# A minibinder for a Nocardiopsis TetR regulator

The target is a TetR-family transcriptional regulator from Nocardiopsis.

Target sequence: MSEPRVELVRSWRGTPPRERQETRRRQLLEAGLEVFGSEGFRAATVGRICREAALTNRYFYEHFSDREAALRAVYDGLVEEAFQRVAETLRGGDGPLEARVMAAVDTYLSFSMEDPRRPRVISVESVGVNPAMEAHRRGVRHRMADLFAQEYRRSVRAGTAVDRPFDKQALALVGAANELVIDWVLSDRSRTREELSEDMAGVFVPVLRERRTS

Starting binder: SDEFTEDELDALVSLGRFLANSARAGGGSKRRRRARRLVDAMVENGDYDPDEVLAEFADILEDINDEADRSDDPDFRELRDRAREVLRRRQ

A model of the two together, with the target as the first chain:
Amino acid sequence: MSEPRVELVRSWRGTPPRERQETRRRQLLEAGLEVFGSEGFRAATVGRICREAALTNRYFYEHFSDREAALRAVYDGLVEEAFQRVAETLRGGDGPLEARVMAAVDTYLSFSMEDPRRPRVISVESVGVNPAMEAHRRGVRHRMADLFAQEYRRSVRAGTAVDRPFDKQALALVGAANELVIDWVLSDRSRTREELSEDMAGVFVPVLRERRTS
Amino acid sequence: SDEFTEDELDALVSLGRFLANSARAGGGSKRRRRARRLVDAMVENGDYDPDEVLAEFADILEDINDEADRSDDPDFRELRDRAREVLRRRQ
């Protein structure tokens, strides 16, 4: 015998259905970060994510078509947070471009090293999942590079940087930062934030400075 | 027949949603619409005949069985297996 339709609808009067859906989605994303970022994507079955969230499988499938969709959602949340922190630091400073860029790099290091699950999802576990995700990840790298290229162009307009193309340099710098964080995350993680910042400066500073060979 | 238990609903609704929505599920629009209709009956409407739903899922399981085995998505096999167990227990 089916439950009365009225009772099904009214069983959750204490919290509106939209708020419960939003809360469950957030719980699933938090669980996804834990499972993807600590155990890896291969180990991240829907059942495992749901056990971590203390939710049944059908609530997962209400929000995500599959675990690849969940990975993308976790990835997007992390990338957006990283982007906002880096952009705020880069645009908010008053110093020369080099100092502002290195502060933005340090912000990204703090973001990554505060929670190693973050760089593990962003830079390790999301690699090679499917072609759409690979295209999406490329777009994310270009978006970050565009942020630095825009700040370089602003410094050129202000007369504080040499007028030259910088788009490829910005993209290469994003790649270098990403690779150093990947290396840290996959190692014993013994390098300190200060040591990684120095490693980054060794790559970033020469590229930001115009160098000439007579 | 008796209403589905929470565990049975979890198995059947999860499979139906996966088949309706996931690119990993494969299948054409006909299968996706069938899966969507069954989910709506169990979740939105609440007015369904469990025997008719089980018969529909029996047909769906026959249709997807080899596909789930060949899939590189481990969740597809798990969804298939859980739904098959529901049908087995109700025989």

All structures here are predicted, and every verdict on binding is computed from them rather than measured.

## 1. E3P

E3P is predicted to improve binding over the starting design. Binder position 3 lies in the loop before helix 1, where neither glutamate nor proline keeps a contact with the target. Proline may stiffen the chain end, but the contacts do not explain the gain. This mutant becomes the template, the best design so far, on which further changes are made and judged.

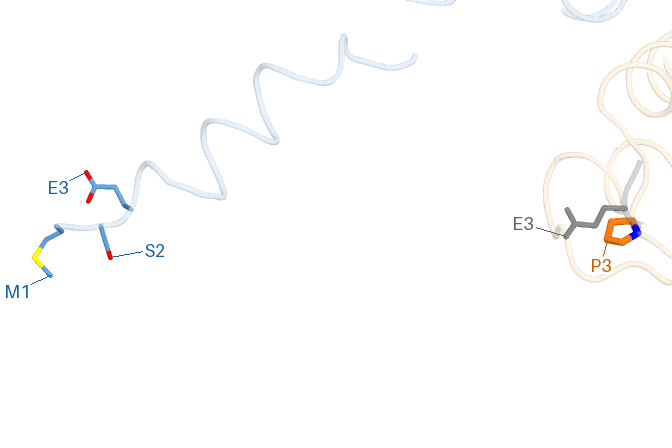
E3P near target Met1, Ser2 and Glu3, with the old side chain gray, the new one orange and target residues blue. Dashes in these pictures mark polar contacts in a single prediction; the discussion ignores those that don't recur across predictions.

## 2. L9W, R17K and F18V

With L9W, R17K and F18V together in helix 1, computed binding goes down sharply. In the template, Leu9 grazes target Arg58. Binder Arg17 hydrogen-bonds to that residue's backbone and rests against target Tyr61 and Glu62, while binder Phe18 meets target Tyr61 and Asp66. The mutant cannot be placed reliably on the target, and no single change can be blamed. All three are dropped.

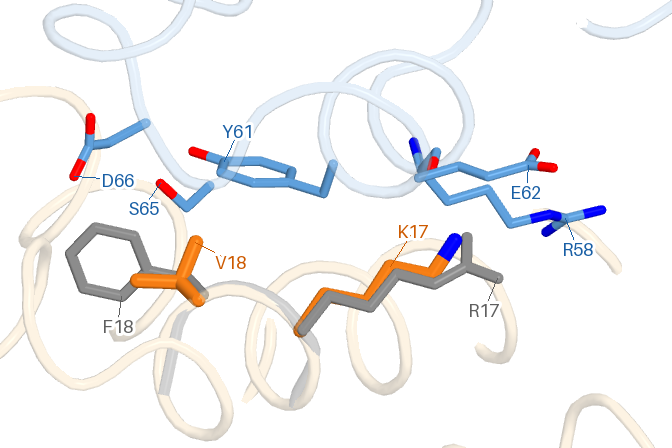
R17K and F18V laid onto the template's pose, with target Arg58, Tyr61, Glu62, Ser65 and Asp66.

## 3. S22R

S22R makes the modelled interaction much weaker. Binder Ser22, in the loop after helix 1, nestles against target Ser65 and Asp66 and hydrogen-bonds to the aspartate. Arginine keeps none of this, although binder Asp10 gains a salt bridge to target Arg58. Despite its complementary charge, arginine is probably too long for so close an approach. The template keeps serine.

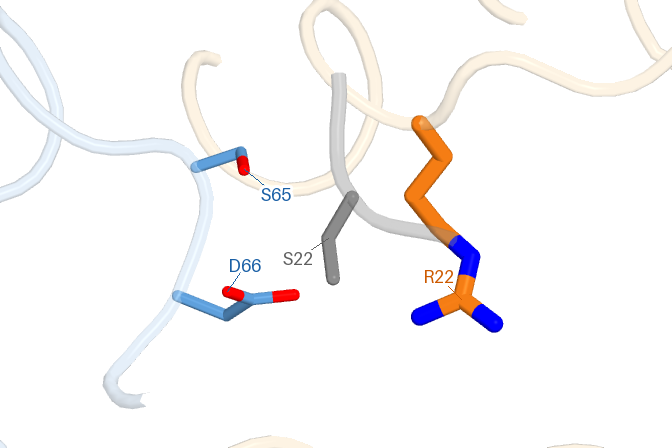
S22R beside target Ser65 and Asp66.

## 4. N45D

N45D is computed to be favorable and joins the template. It adds a negative charge to binder helix 2 with little difference in shape. Neither side chain consistently reaches the target, so direct contacts leave the benefit unexplained.

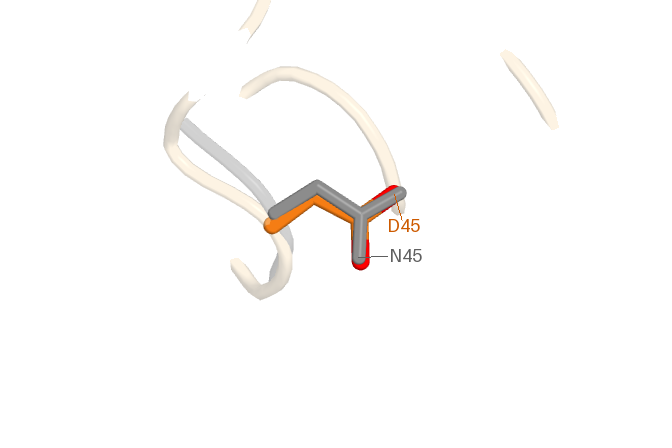
N45D, with no target residue close enough to draw.

## 5. L9Y

L9Y is predicted to impair binding severely. Binder Leu9 makes only glancing contact with target Arg58, yet with tyrosine there, no dependable binding arrangement emerges. The larger ring may be hard to accommodate in this particular sequence. The template is unchanged.

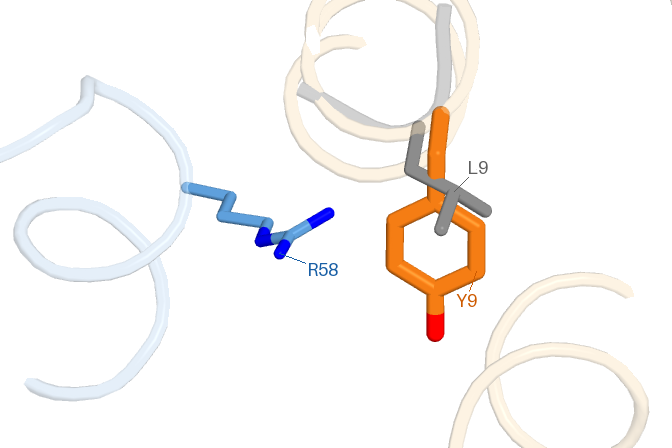
L9Y laid onto the template's pose, beside target Arg58.

## 6. L9Y, R17L and R24N

When L9Y, R17L and R24N are combined, the modelled interaction gets stronger, and all three enter the template. Binder Tyr9 now lies against target Arg58, a pairing that generally suits an aromatic ring. Binder Leu17 gives up arginine's hydrogen bond to the target Arg58 backbone but still covers target Tyr61 and Glu62, now with a wholly nonpolar side chain. In the loop, binder Asn24 only brushes target Asp66 and Glu68, losing arginine's salt bridge to the latter.

Elsewhere, binder Asp10 gains a salt bridge to target Arg58, and binder Pro74 settles against target Arg67. Binder Phe18 parts from target Asp66, and binder Asp75 loses its salt bridge to target Arg67. Because L9Y alone is computed to be very unfavorable, its effect appears to depend on one or both companion changes. The credit cannot be divided further.

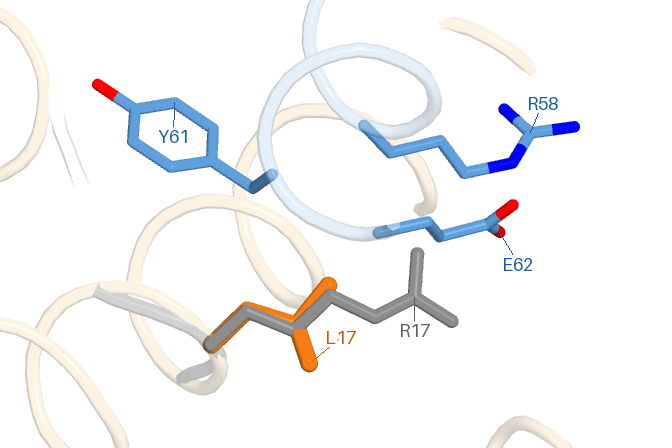
R17L with target Arg58, Tyr61 and Glu62, the old binder laid onto the new pose.

## 7. S29P

S29P leaves computed binding about the same. Neither serine nor proline at this site in binder helix 2 has a lasting contact with the target, which fits the neutral result. The change is not retained.

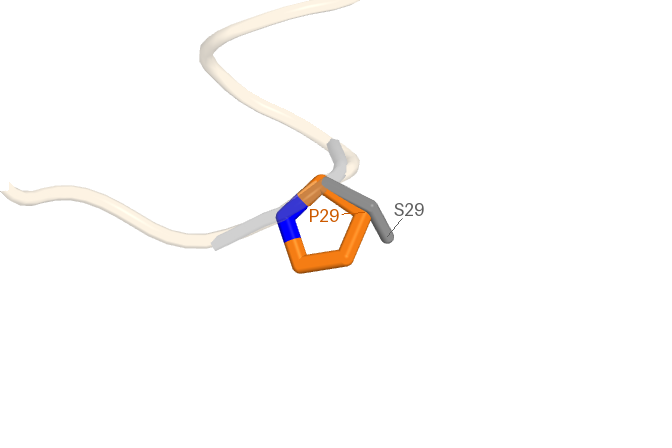
S29P, with no target residue within drawing range.

## 8. L87V

L87V is computed to be roughly neutral. The binder shifts on the target, but neither leucine nor the smaller valine engages it from this position in helix 4. The template keeps Leu87.

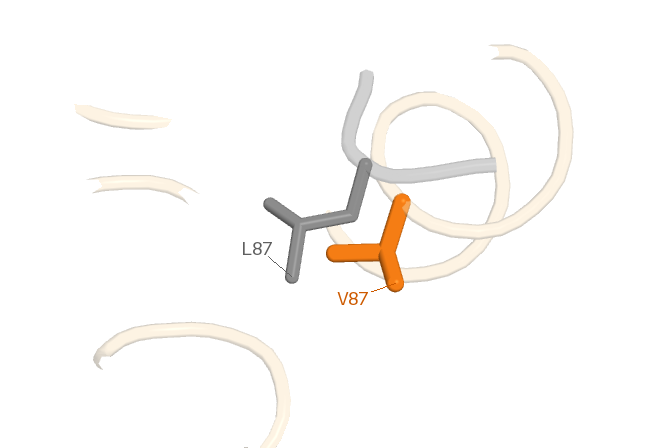
L87V, with no target residue near enough to show.

## 9. A23E

Computed binding falls steeply with A23E. Binder Ala23 skims target Asp66, whereas glutamate finds no stable partner. The binder moves, and its neighboring Ser22 loses both its hydrogen bond to target Asp66 and its fit against target Ser65 and Asp66. A new contact between binder Asp10 and target Thr56 does not compensate. Repulsion between the new carboxylate and target Asp66 is a plausible cause. Alanine stays.

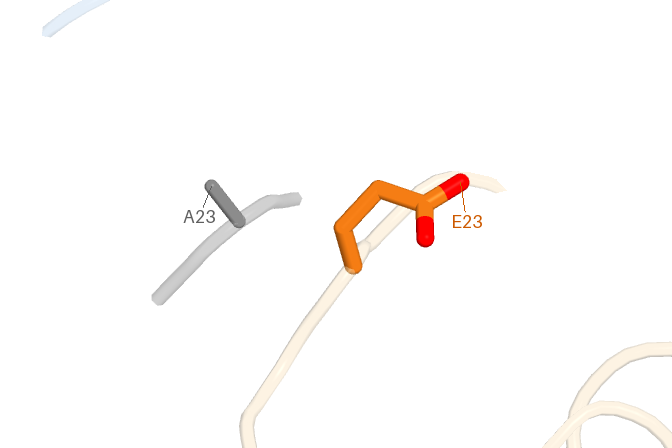
A23E, with no target residue close enough to draw.

## 10. L79V

L79V is predicted to impair binding and is set aside. From binder helix 4, valine still reaches target Tyr61, as leucine does, but its shorter side chain probably covers the ring less well. Target Arg67 also trades its contact with binder Pro74 for a salt bridge to binder Asp75.

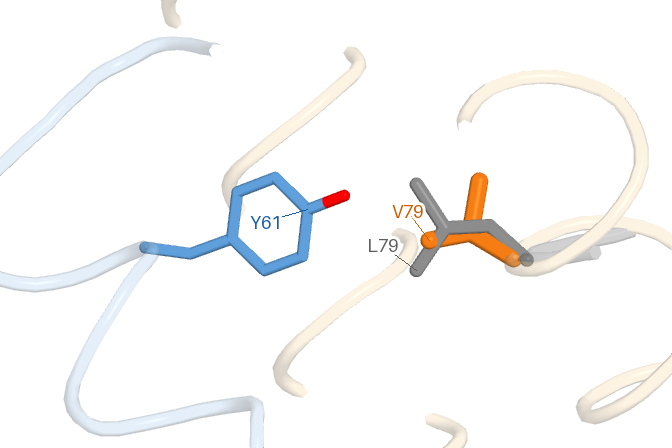
L79V beside target Tyr61.

## 11. D73L

The modelled interaction gets far weaker with D73L. Binder Asp73, in the loop before helix 4, lightly contacts target Asp66 and Arg67, and the mutant has no trustworthy placement. Aspartate may shape the approach to the helix or complement the nearby arginine, since its slight contacts hardly explain such a loss. It remains in the template.

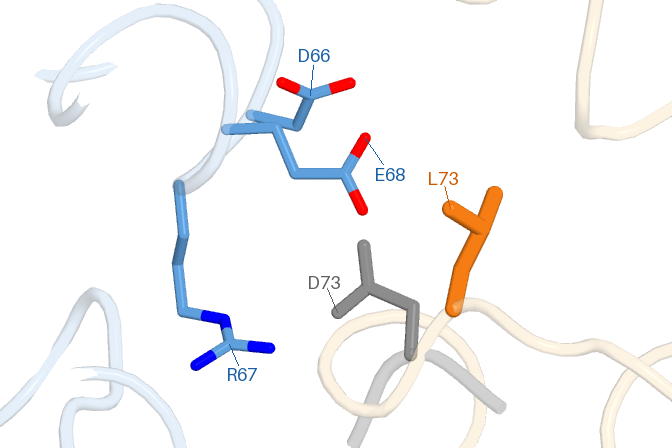
D73L near target Asp66, Arg67 and Glu68.

## 12. N24E

N24E is computed to be strongly unfavorable and is discarded. Binder Asn24 sits at the fringe of target Asp66 and Glu68, and glutamate holds on to neither. As with A23E, the binder shifts and its Ser22 comes away from target Ser65 and Asp66. This acidic patch accommodates arginine or asparagine at binder position 24, which suggests that it repels the added negative charge.

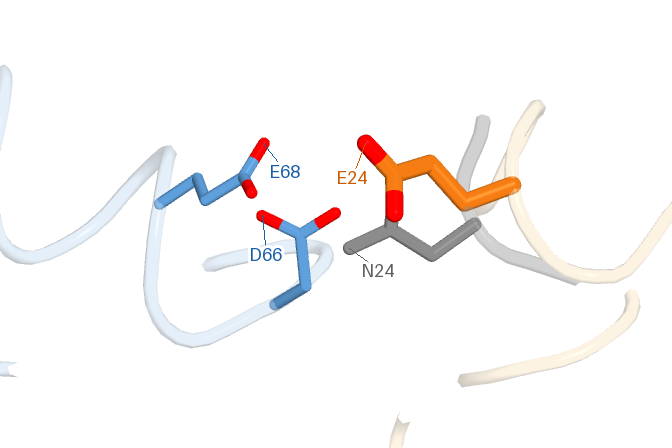
N24E near target Asp66 and Glu68.

## 13. L79A

L79A sends computed binding far down. Alanine loses the contact that binder Leu79 makes with target Tyr61, and the binder changes position. Target Arg67 again leaves binder Pro74 and pairs with binder Asp75. The decline from leucine through valine to alanine suggests that this site needs enough nonpolar bulk to cover the tyrosine. Leucine is kept.

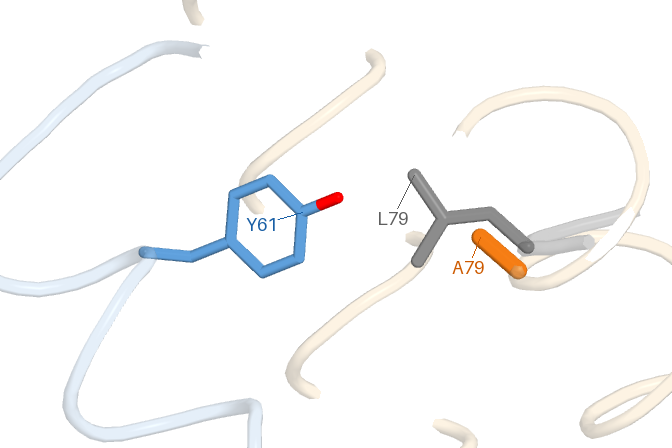
L79A with target Tyr61.

## 14. A23E, E44V and Q91R

Together, A23E, E44V and Q91R are predicted to impair binding greatly, and none is adopted. Binder positions 44, in helix 2, and 91, at the chain end, lack persistent target contacts before and after. Binder Glu23 loses alanine's light touch on target Asp66, and binder Ser22 again detaches from target Ser65 and Asp66, although binder Asp75 gains contact and a salt bridge with target Arg67. A23E alone causes a similar loss, so it could suffice here.

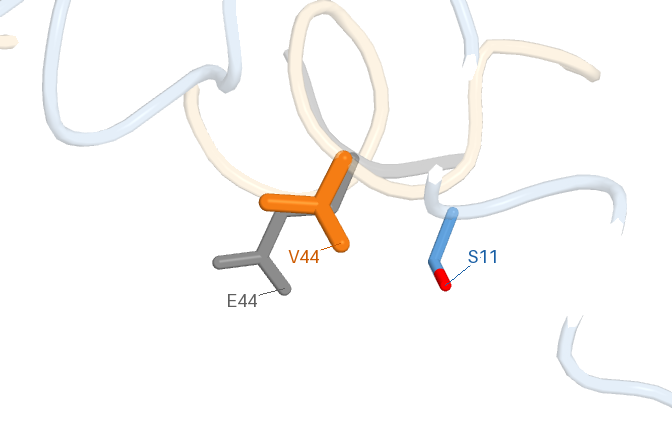
E44V with target Ser11.

## 15. Y9F, D45R and L79A

Combining Y9F, D45R and L79A leaves the modelled interaction much weaker, with no reliable bound structure. The changes remove the hydroxyl of binder Tyr9 beside target Arg58, reverse the charge at binder position 45, and truncate the leucine that meets target Tyr61. L79A is very costly by itself, so little can be inferred about the other two. The template stands.

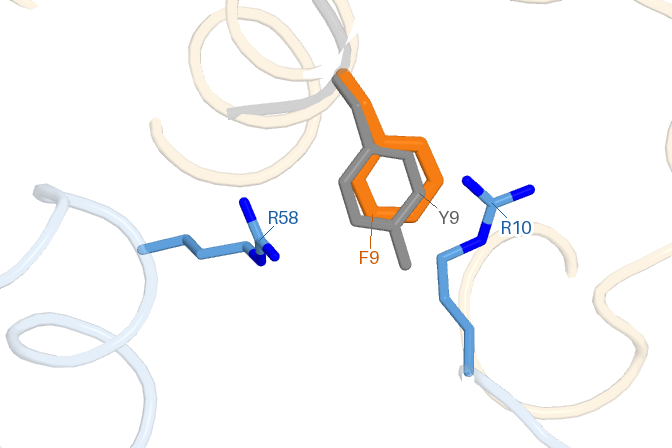
Y9F laid onto the template's pose, with target Arg10 and Arg58.

## 16. Y9F, L17M and E44V

Computed binding drops heavily with Y9F, L17M and E44V. The first two alter binder side chains that meet target Arg58 and target Tyr61 and Glu62, respectively, while the third removes a charge from helix 2. The mutant's position on the target is too uncertain to interpret, and none of these changes is tested alone. None is carried forward.

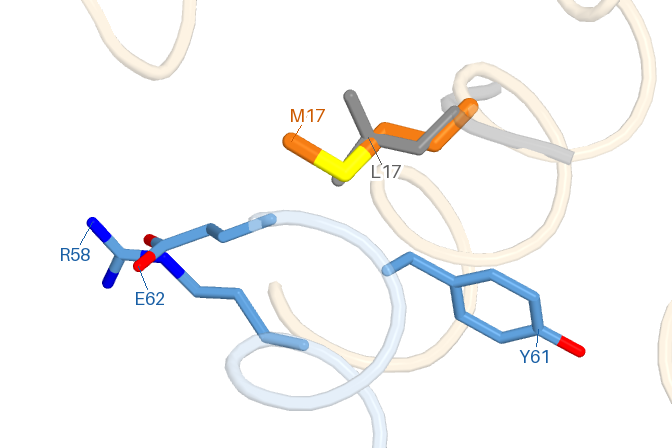
L17M with target Arg58, Tyr61 and Glu62.

## 17. S14I

S14I is computed to be highly unfavorable. In helix 1, binder Ser14 hydrogen-bonds to the backbone of target Arg58 and tucks against target Tyr61. Isoleucine has no hydroxyl and adds branched bulk, either of which could explain why no credible complex is predicted. Serine is retained.

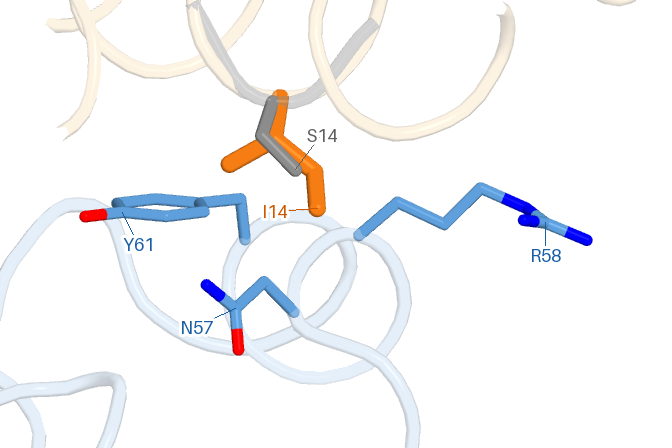
S14I laid onto the template's pose, with target Asn57, Arg58 and Tyr61.

## The final design

The best design is mutant 6, which carries E3P, L9Y, R17L, R24N and N45D. Its computed binding is far stronger than that of the starting binder, and its interface is predicted with confidence.

Final binder: SDPFTEDEYDALVSLGLFLANSANAGGGSKRRRRARRLVDAMVEDGDYDPDEVLAEFADILEDINDEADRSDDPDFRELRDRAREVLRRRQ

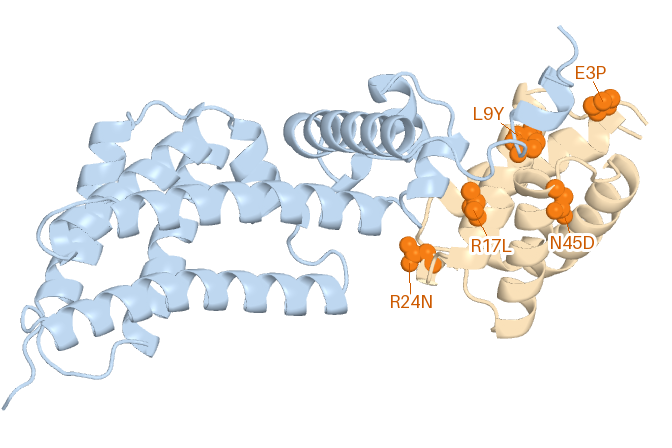
The final complex, with the target pale blue, the binder pale orange and side chains that differ from the start as orange spheres.

## What this target wants from a binder

The predictions favor a helix that engages both the side chain and the backbone of target Arg58. Acidic binder residues Glu6 and Asp10 pair with its charge, while binder Tyr9 and Val13 supply aromatic and aliphatic surface. Binder Asp10 also hydrogen-bonds to target Thr56 and to the backbone of target Asn57 and Arg58, and the small binder Ser14 reaches the latter's backbone too.

Around target Tyr61, the models favor sizeable hydrophobic side chains, supplied by binder Leu17, Phe18 and Leu79. At target Ser65 and Asp66 they favor compact, neutral polar groups, supplied by binder Asn21 and Ser22. Helix 4 extends the interface, with binder Pro74 against target Arg67 and binder Asp75 hydrogen-bonded to the backbone of target Val46. Binder Pro3 and Asp45 are favored without evident target contacts.

On the binder, the predictions argue against glutamate at 23 or 24, isoleucine at 14, arginine at 22, leucine at 73 and any shortening of Leu79. Tyrosine at 9 is favored only in the company of R17L and R24N. An extra salt bridge is no guarantee of better computed binding, since several mutants gain one and still fare worse as the fit at binder Ser22 or Leu79 is disturbed.